Maturing an antibody Fv against an actinomycete acylphosphatase, edit by edit

The target was an acylphosphatase from Actinomycetes, a small enzyme that hydrolyses acyl phosphates. Target sequence: MADQSADRPAPSRGCTTGRLLRVSGRVQGVFFRASTQSEAEDLSLTGWVRNTDQGDVEVLIGGQGPAVDALIRWCHRGPEKARVDHVDERGATDEELASLPASGFEIRR
The binder was an antibody Fv, a heavy-chain and a light-chain variable domain, each numbered sequentially from its first residue. Starting design: VH: EVQLVESGGGLVQPGGSLRLSCAASGFTYNVPNMNWVRQAPGKGLEWVSYIYLDSDDTYYADSVKGRFTISRDNAKNSLYLQMNSLRAEDTAVYYCARPDSEDPTSIIPGPMDYWGQGTLVTVSS VL: DIVMTQSPLSLPVTPGEPASISCRSSQSGKKKTLTGVNDWYLQKPGQSPQLLIYLVSNRASGVPDRFSGSGSGTDFTLKISRVEAEDVGVYYCMQLGYSITFGQGTRLEIK

This is the structural model for those sequences.
Amino acid sequence: MADQSADRPAPSRGCTTGRLLRVSGRVQGVFFRASTQSEAEDLSLTGWVRNTDQGDVEVLIGGQGPAVDALIRWCHRGPEKARVDHVDERGATDEELASLPASGFEIRR
Amino acid sequence: EVQLVESGGGLVQPGGSLRLSCAASGFTYNVPNMNWVRQAPGKGLEWVSYIYLDSDDTYYADSVKGRFTISRDNAKNSLYLQMNSLRAEDTAVYYCARPDSEDPTSIIPGPMDYWGQGTLVTVSS
Amino acid sequence: DIVMTQSPLSLPVTPGEPASISCRSSQSGKKKTLTGVNDWYLQKPGQSPQLLIYLVSNRASGVPDRFSGSGSGTDFTLKISRVEAEDVGVYYCMQLGYSITFGQGTRLEIK
Repeated sequence: MADQSADRPAPSRGCTTGRLLRVSGRVQGVFFRASTQSEAEDLSLTGWVRNTDQGDVEVLIGGQGPAVDALIRWCHRGPEKARVDHVDERGATDEELASLPASGFEIRR
Repeated sequence: EVQLVESGGGLVQPGGSLRLSCAASGFTYNVPNMNWVRQAPGKGLEWVSYIYLDSDDTYYADSVKGRFTISRDNAKNSLYLQMNSLRAEDTAVYYCARPDSEDPTSIIPGPMDYWGQGTLVTVSS
Repeated sequence: DIVMTQSPLSLPVTPGEPASISCRSSQSGKKKTLTGVNDWYLQKPGQSPQLLIYLVSNRASGVPDRFSGSGSGTDFTLKISRVEAEDVGVYYCMQLGYSITFGQGTRLEIK
């Protein structure tokens, strides 16, 4: 049975959610990656954020579902100087889940 | 016309079980998750559970963990809540809820744009 | 856990006058997991809840522009520029973080 921990808001046993986002708009050169890292760390999420050659920001997020959703919702706004046009999301693949950092949220190239 | 319809509520004794259903219709696009939210008579809203529809990841409020199980059948556009070991404090109207999907370019997880009418669960000896 | 505290809990308003509802969140030992993920819901008498404001300040479809949301950090506000009779009901703030948490509700009534 996949659920959160039975006795407190700590991460559920066996319930780590992974989501991959592609954020488009005016999202590069506006501190998006640094801001995402800061928000993710405040939510105790692991993963990474990077700029793509196509001008998007890509984010791999791992952690507790509600906290993951909170970061996804933040990505629809982005930092103040960003203009977010849309956020595509999907479940992370098994390979992506395995590649999540053990802790912390990384900025990648 | 979009619609969420809950069913399966009723009177049950403490320690009993009940299974709620939520049928969704008229929605054009899938959403990442769906939710159960409850409201005890005369009280405020309390989130109960949600499920990611593409990965089956599930999450529960502390008050129901280990007793309630959320599930779904995407082919039937249906969401379920299996409630076991029911207690008097589980008495409430239970709503299913989901985000808006009419803008497929910006579906935000967690907003509960659409709510069903609710189904009443009464747990009483 | 996040605690969502609404103020006031009861809000009698003369029609045509403005109204303001505040929502403050706290998280034991944590600071701002609350960065712009606040929503507002209205439950009119006898009805299911309805979304009013999402992501702090965005109006949901069909919501009149007399409703506005604002805030940052742990403090969020819903304002109604001119209250109408149809605005009667209970207003809930909601926040997404380690869990999904609603405030205790603000009952808006016409006096």

No laboratory measurements went into this account; the structures and the binding effects are all computational predictions. Each mutant was compared with the parent, meaning the best design so far.

The starting design was modelled against a mixed surface. A target helix offered Pro66, Asp69 and Arg73, with Leu43 and Glu39 on another helix and His86 on a nearby strand. Heavy-chain Tyr50, Tyr52 and Tyr59 covered Thr17, the Gln64 to Pro66 stretch and Asp69. The heavy-chain CDR-H3 loop and the light chain closed around Arg73, where light-chain Asp39 formed a salt bridge.

The first mutant combined heavy-chain S55Q, Y59A and S106D, and was expected to be a far weaker binder than the parent. Its interface could not be modelled reliably, so only the old contacts can guide us. Tyr59 had packed on target Gln64, Gly65 and Pro66 and hydrogen-bonded to the backbone of Gly65; Ser55 made no steady contact and Ser106 only grazed His76. Alanine is too small and nonpolar to replace the tyrosine's contacts, which probably contributed.

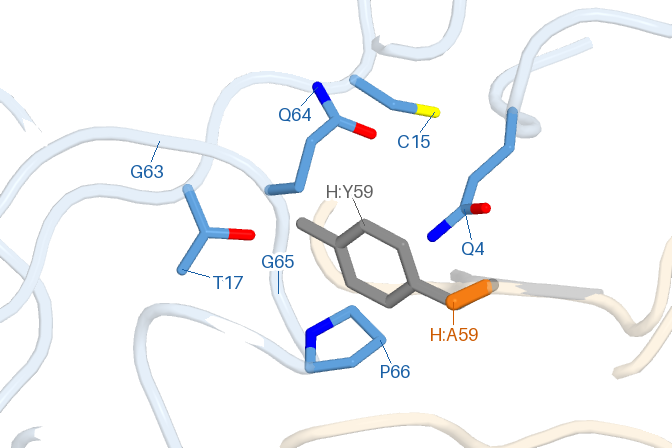
Heavy-chain Y59A laid onto the parent's pose, with the old side chain in gray, the new one in orange and target residues including Gln64, Gly65 and Pro66 in blue. The close-ups each come from a single predicted structure, whose polar contacts are dashed; a bond that most other predictions lack is treated as absent in the text.

Next came heavy-chain Y50L with light-chain G97F, again expected to bind far more weakly. No dependable interface was modelled. In the parent, Tyr50 packed on target Pro66 and hydrogen-bonded to Asp69, while Gly97 paired backbone to backbone with Ala67. Leucine could still pack but has no polar group to offer Asp69, a plausible part of the loss.

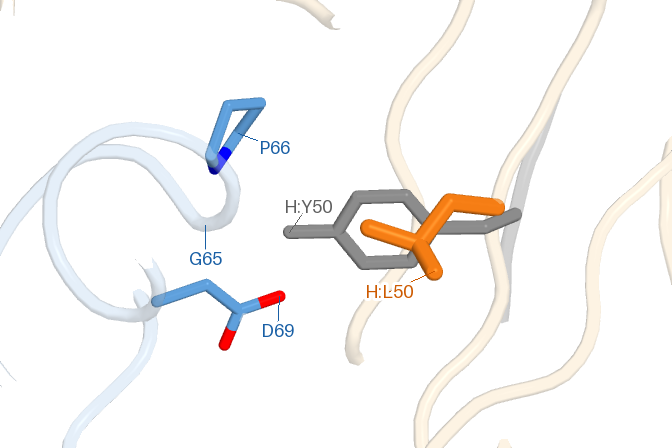
Heavy-chain Y50L laid onto the parent's pose, near target Gly65, Pro66 and Asp69.

Heavy-chain Y52Q and I108N were then joined to light-chain L96F, and this mutant was expected to be a weaker binder. Its contacts could not be placed with confidence. Tyr52 had packed on target Thr17 and Asp69 and hydrogen-bonded to Asp69; Ile108 had packed on Arg73 and His76, and Leu96 on Asp69, Ala70 and Arg73. Glutamine and asparagine gave up nonpolar surface, which may have cost packing.

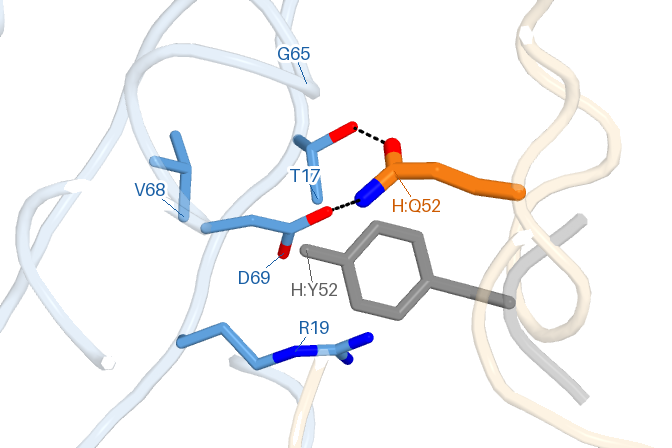
Heavy-chain Y52Q near target Thr17, Arg19, Gly65, Val68 and Asp69.

With heavy-chain I107V, light-chain V37K and light-chain L96Y, the mutant was expected to be a far weaker binder, and once more its interface was uncertain. Ile107 had made only slight contact with target His76, whereas Val37 packed on Arg73 and Leu96 lay over Asp69, Ala70 and Arg73. Lysine at 37 would bring a positive charge towards the positive Arg73, so repulsion is one likely reason.

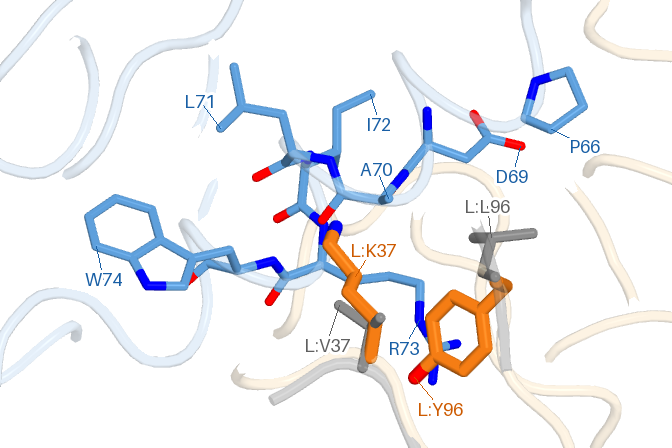
Light-chain V37K and L96Y laid onto the parent's pose, around target Asp69, Ala70, Arg73 and Trp74.

The pair heavy-chain I108L and light-chain L96H was also expected to bind far more weakly, without a trustworthy model of its contacts. Ile108 had packed on target Arg73 and His76, and Leu96 on the helix at Asp69, Ala70 and Arg73. Leucine is about as large and greasy as isoleucine, so the more polar histidine is the easier suspect, though the pairing leaves this unproven.

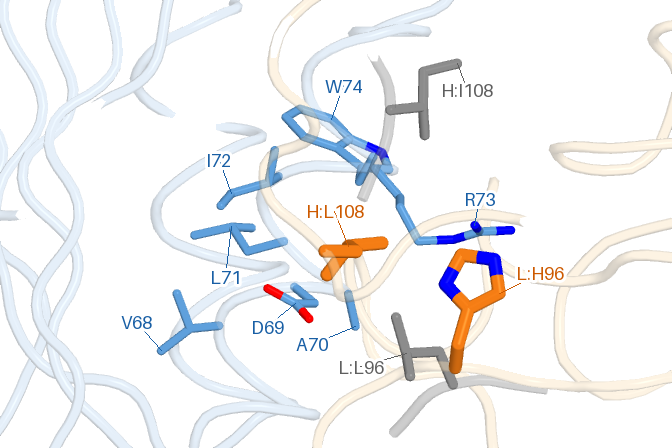
Heavy-chain I108L and light-chain L96H laid onto the parent's pose, around target Asp69, Ala70, Arg73 and Trp74.

Heavy-chain P111A, light-chain G36T and light-chain D39G came next, and together they were expected to make a far weaker binder. The new interface was not reliably modelled. Pro111 had packed on target Arg73, Gly36 had only brushed Arg77, and Asp39 had held Arg73 in a salt bridge. Glycine has no charged side chain to keep that bridge, which probably hurt.

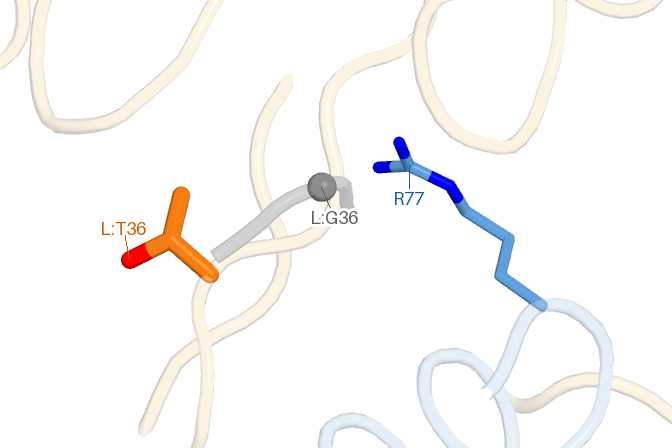
Light-chain G36T laid onto the parent's pose, near target Arg77.

Heavy-chain P109D and light-chain T33V gave another mutant expected to be a far weaker binder, with no firm picture of its contacts. Pro109 had packed on target Asp69, Ile72 and Arg73, its backbone hydrogen-bonding to Arg73; Thr33 had packed on Leu43. A new negative charge beside Asp69 could have been repelled, although Arg73 nearby might have offset it.

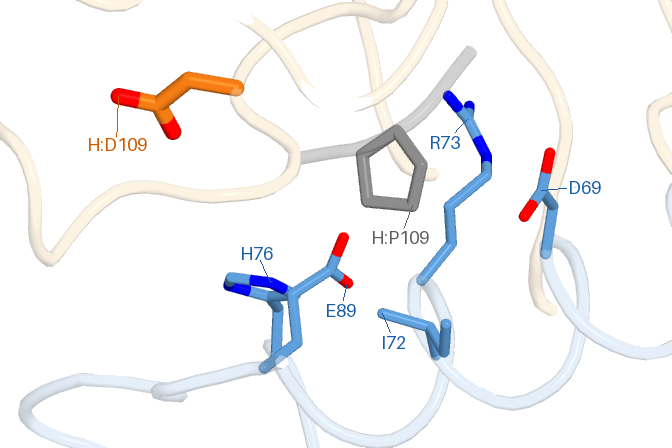
Heavy-chain P109D laid onto the parent's pose, near target Asp69, Ile72, Arg73, His76 and Glu89.

Heavy-chain S55T and light-chain N38P produced a mutant expected to be a far stronger binder, and it became the new parent. Ser55 had made no steady contact; Thr55 packed on target Gly91, probably helped by its extra methyl group. Position 38 touched nothing on the target before or after. Elsewhere, heavy-chain Asp54 gained a hydrogen bond to the backbone of Gly91, and Asp103 and Thr105 each gained one to His86. The two edits' shares cannot be separated.

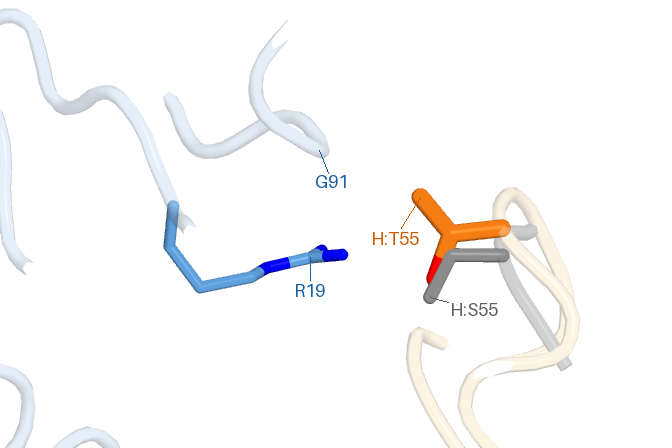
Heavy-chain S55T near target Arg19 and Gly91.

On that parent, light-chain T33K and Y98F were expected to give a stronger binder, and both were carried forward. Thr33 had packed on target Asp42; Lys33 formed salt bridges with Glu39 and Asp42, a sensible match of opposite charges. Phe98 lost tyrosine's hydrogen bond to the backbone of Asp42 but still packed on Leu43. Heavy-chain Tyr59 gained hydrogen bonds to Thr16, while heavy-chain Tyr50 lost its packing on Pro66.

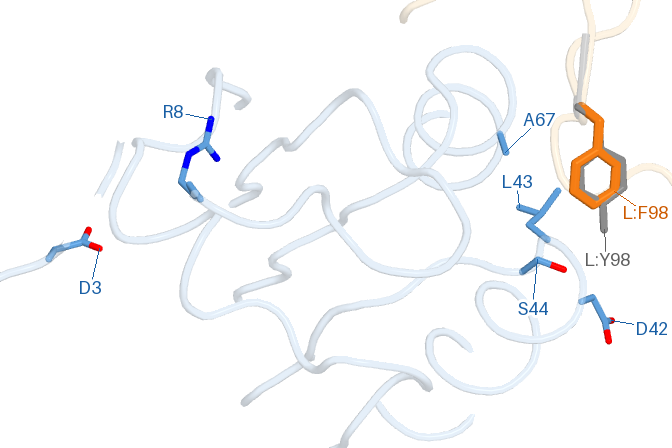
Light-chain Y98F near target Asp42, Leu43, Ser44 and Ala67.

Heavy-chain P104D with light-chain V37L was expected to be a far weaker binder, so the parent stood. The mutant's interface was not confidently modelled. Pro104 had no steady target contact, while Val37 hydrogen-bonded through its backbone to target Arg73 and packed on Arg77. These old contacts do not explain so large a predicted loss.

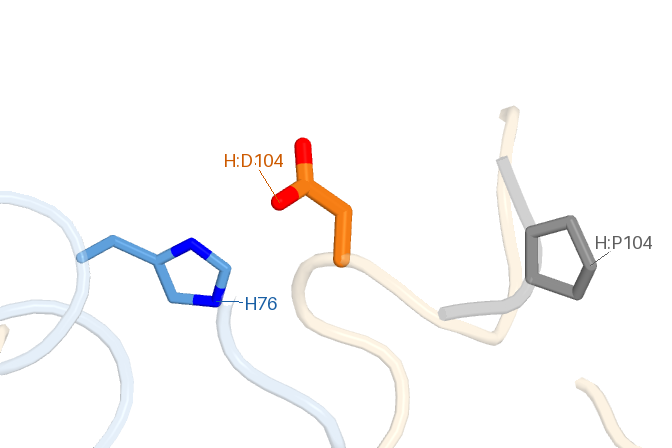
Heavy-chain P104D laid onto the parent's pose, near target His76.

Heavy-chain E102S and P111Q, with light-chain V37L, were expected to make a stronger binder, and all three edits entered the parent. Leu37 kept its backbone hydrogen bond to target Arg73 and its packing on Arg77, and added Trp74, perhaps because leucine is larger and equally nonpolar. Position 102 touched nothing either way, and position 111 stayed at the edge of Arg73. Heavy-chain Asn33 regained a hydrogen bond to Asp69 and Tyr50 its packing on Pro66, while Ser106 lost contacts with His86 and Val87. Because V37L had also been in the preceding mutant, P104D now looks the likelier source of that loss.

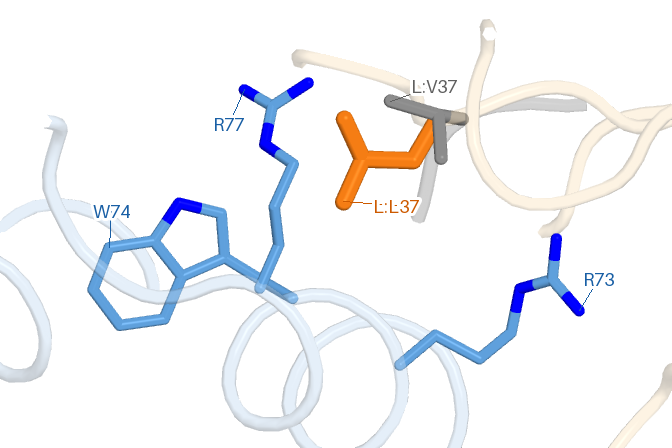
Light-chain V37L near target Arg73, Trp74 and Arg77.

Heavy-chain D100Y and light-chain G29L were expected to yield a weaker binder. Neither position touched the target before or after. Yet heavy-chain Tyr52 lost its packing on target Gly65 and its hydrogen bond to that residue's backbone, and Pro109 lost its backbone hydrogen bond to Arg73. The contacts do not show how the edits caused this.

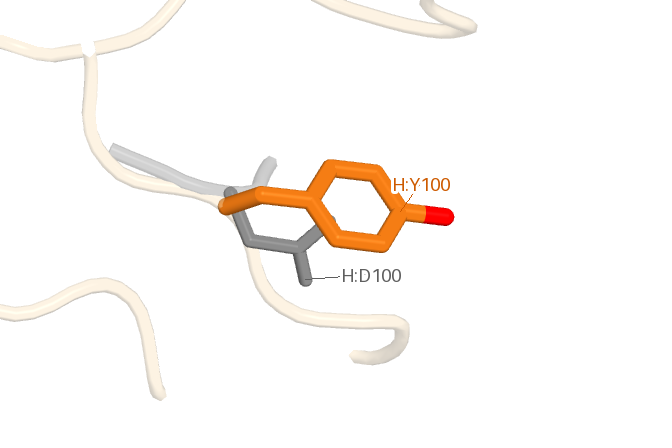
Heavy-chain D100Y, with no target residue close enough to be drawn.

Heavy-chain T105H and I108Y, with light-chain D39W, were expected to bind far more weakly. His105 gained a hydrogen bond to target Asp88 but lost the one to His86, and Tyr108 kept the contacts with Arg73 and His76. Trp39 still packed on Arg73, but being uncharged it could not keep the salt bridge, a likely cost. Heavy-chain Asn33 also lost its hydrogen bond to Asp69.

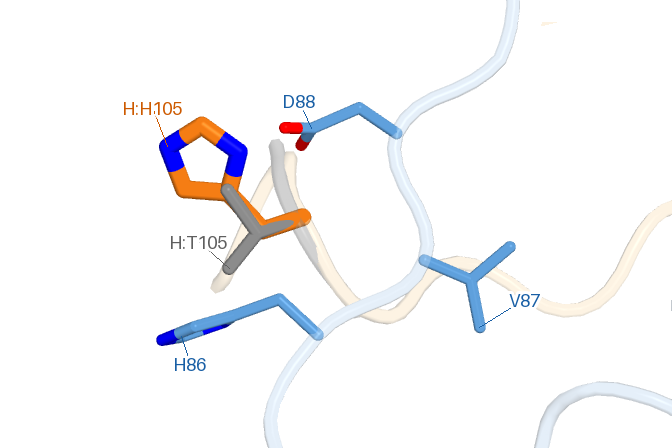
Heavy-chain T105H near target His86, Val87 and Asp88.

Heavy-chain Y59R and S106R were expected to make a far weaker binder. Tyr59 had packed on target Thr17, Gln64, Gly65 and Pro66, with hydrogen bonds to Thr17 and the backbone of Gly65; Arg59 kept only the packing on Pro66. Arg106 gained a hydrogen bond to the backbone of Asp85, evidently not enough to compensate. Arginine lacks tyrosine's aromatic ring, which may explain the lost packing.

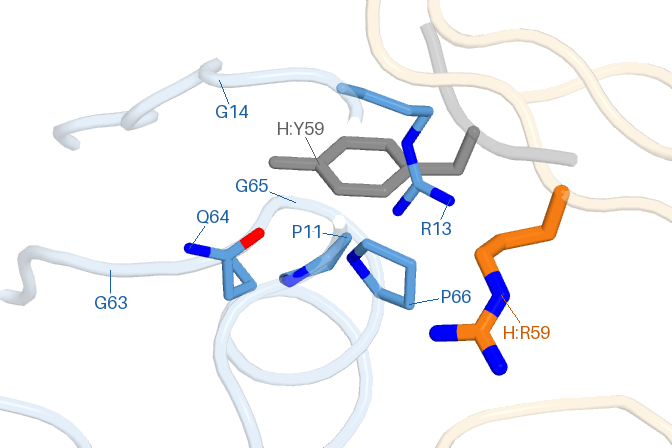
Heavy-chain Y59R near target Gly63, Gln64, Gly65 and Pro66.

Heavy-chain S106I and light-chain D39E were likewise expected to give a far weaker binder. Glu39 kept the charge and the salt bridge with target Arg73, and even packed on it. Ile106 lost the slight contact serine had made with His76 and Val87, and heavy-chain Thr105 lost its hydrogen bond to His86. These changes only partly account for the size of the predicted drop.

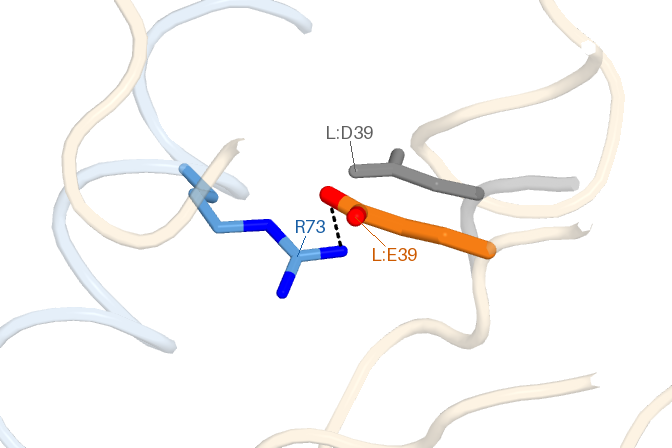
Light-chain D39E near target Arg73.

The best design overall was therefore the parent reached with E102S, P111Q and V37L, which also carried S55T, N38P, T33K and Y98F. It was expected to be a far stronger binder than the starting design. Final design: VH: EVQLVESGGGLVQPGGSLRLSCAASGFTYNVPNMNWVRQAPGKGLEWVSYIYLDTDDTYYADSVKGRFTISRDNAKNSLYLQMNSLRAEDTAVYYCARPDSSDPTSIIPGQMDYWGQGTLVTVSS VL: DIVMTQSPLSLPVTPGEPASISCRSSQSGKKKKLTGLPDWYLQKPGQSPQLLIYLVSNRASGVPDRFSGSGSGTDFTLKISRVEAEDVGVYYCMQLGFSITFGQGTRLEIK

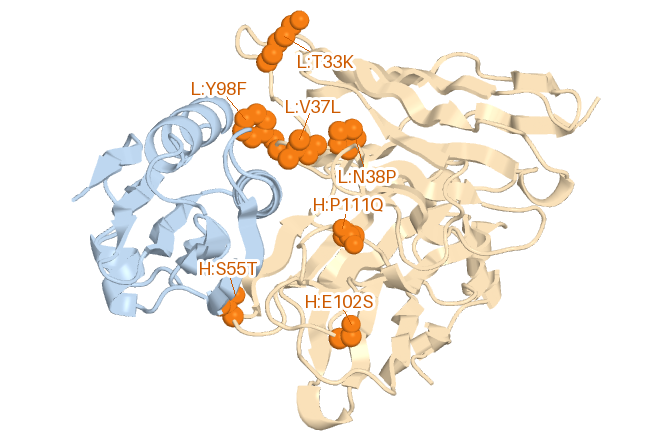
The whole final complex, with the target in pale blue, the binder in pale orange and the side chains that differ from the start as orange spheres.

What does this target want from a binder? The predictions favor tyrosine at heavy-chain 50, 52 and 59, where an aromatic ring with a polar group can both pack and hydrogen-bond around target Thr17, Gly65, Pro66 and Asp69. Every replacement tried there came in a weaker mutant, though always with other edits. Around target Arg73, they favor aspartate at light-chain 39: glycine, tryptophan and even glutamate all appeared in far weaker mutants, so charge alone may not suffice. Light-chain 37 seems to want a nonpolar side chain, with leucine favored and lysine best avoided. Light-chain 96 is best left as leucine and heavy-chain 108 as isoleucine, since no substitute, greasy or polar, came through in the combinations tried.

Near the acidic Glu39 and Asp42, lysine at light-chain 33 makes chemical sense, and phenylalanine at 98 can serve by packing on Leu43. Threonine at heavy-chain 55 is a reasonable choice beside Gly91. The contacts of Lys33 and Thr55 were not among those confidently modelled in the final complex, so both lessons are tentative. In CDR-H3, the predictions favor keeping Thr105, Ser106 and Pro109, and they warn against aspartate at 104. Finally, an edit that touches nothing on the target is not automatically safe: D100Y and G29L together were predicted to weaken binding while contacts elsewhere fell away.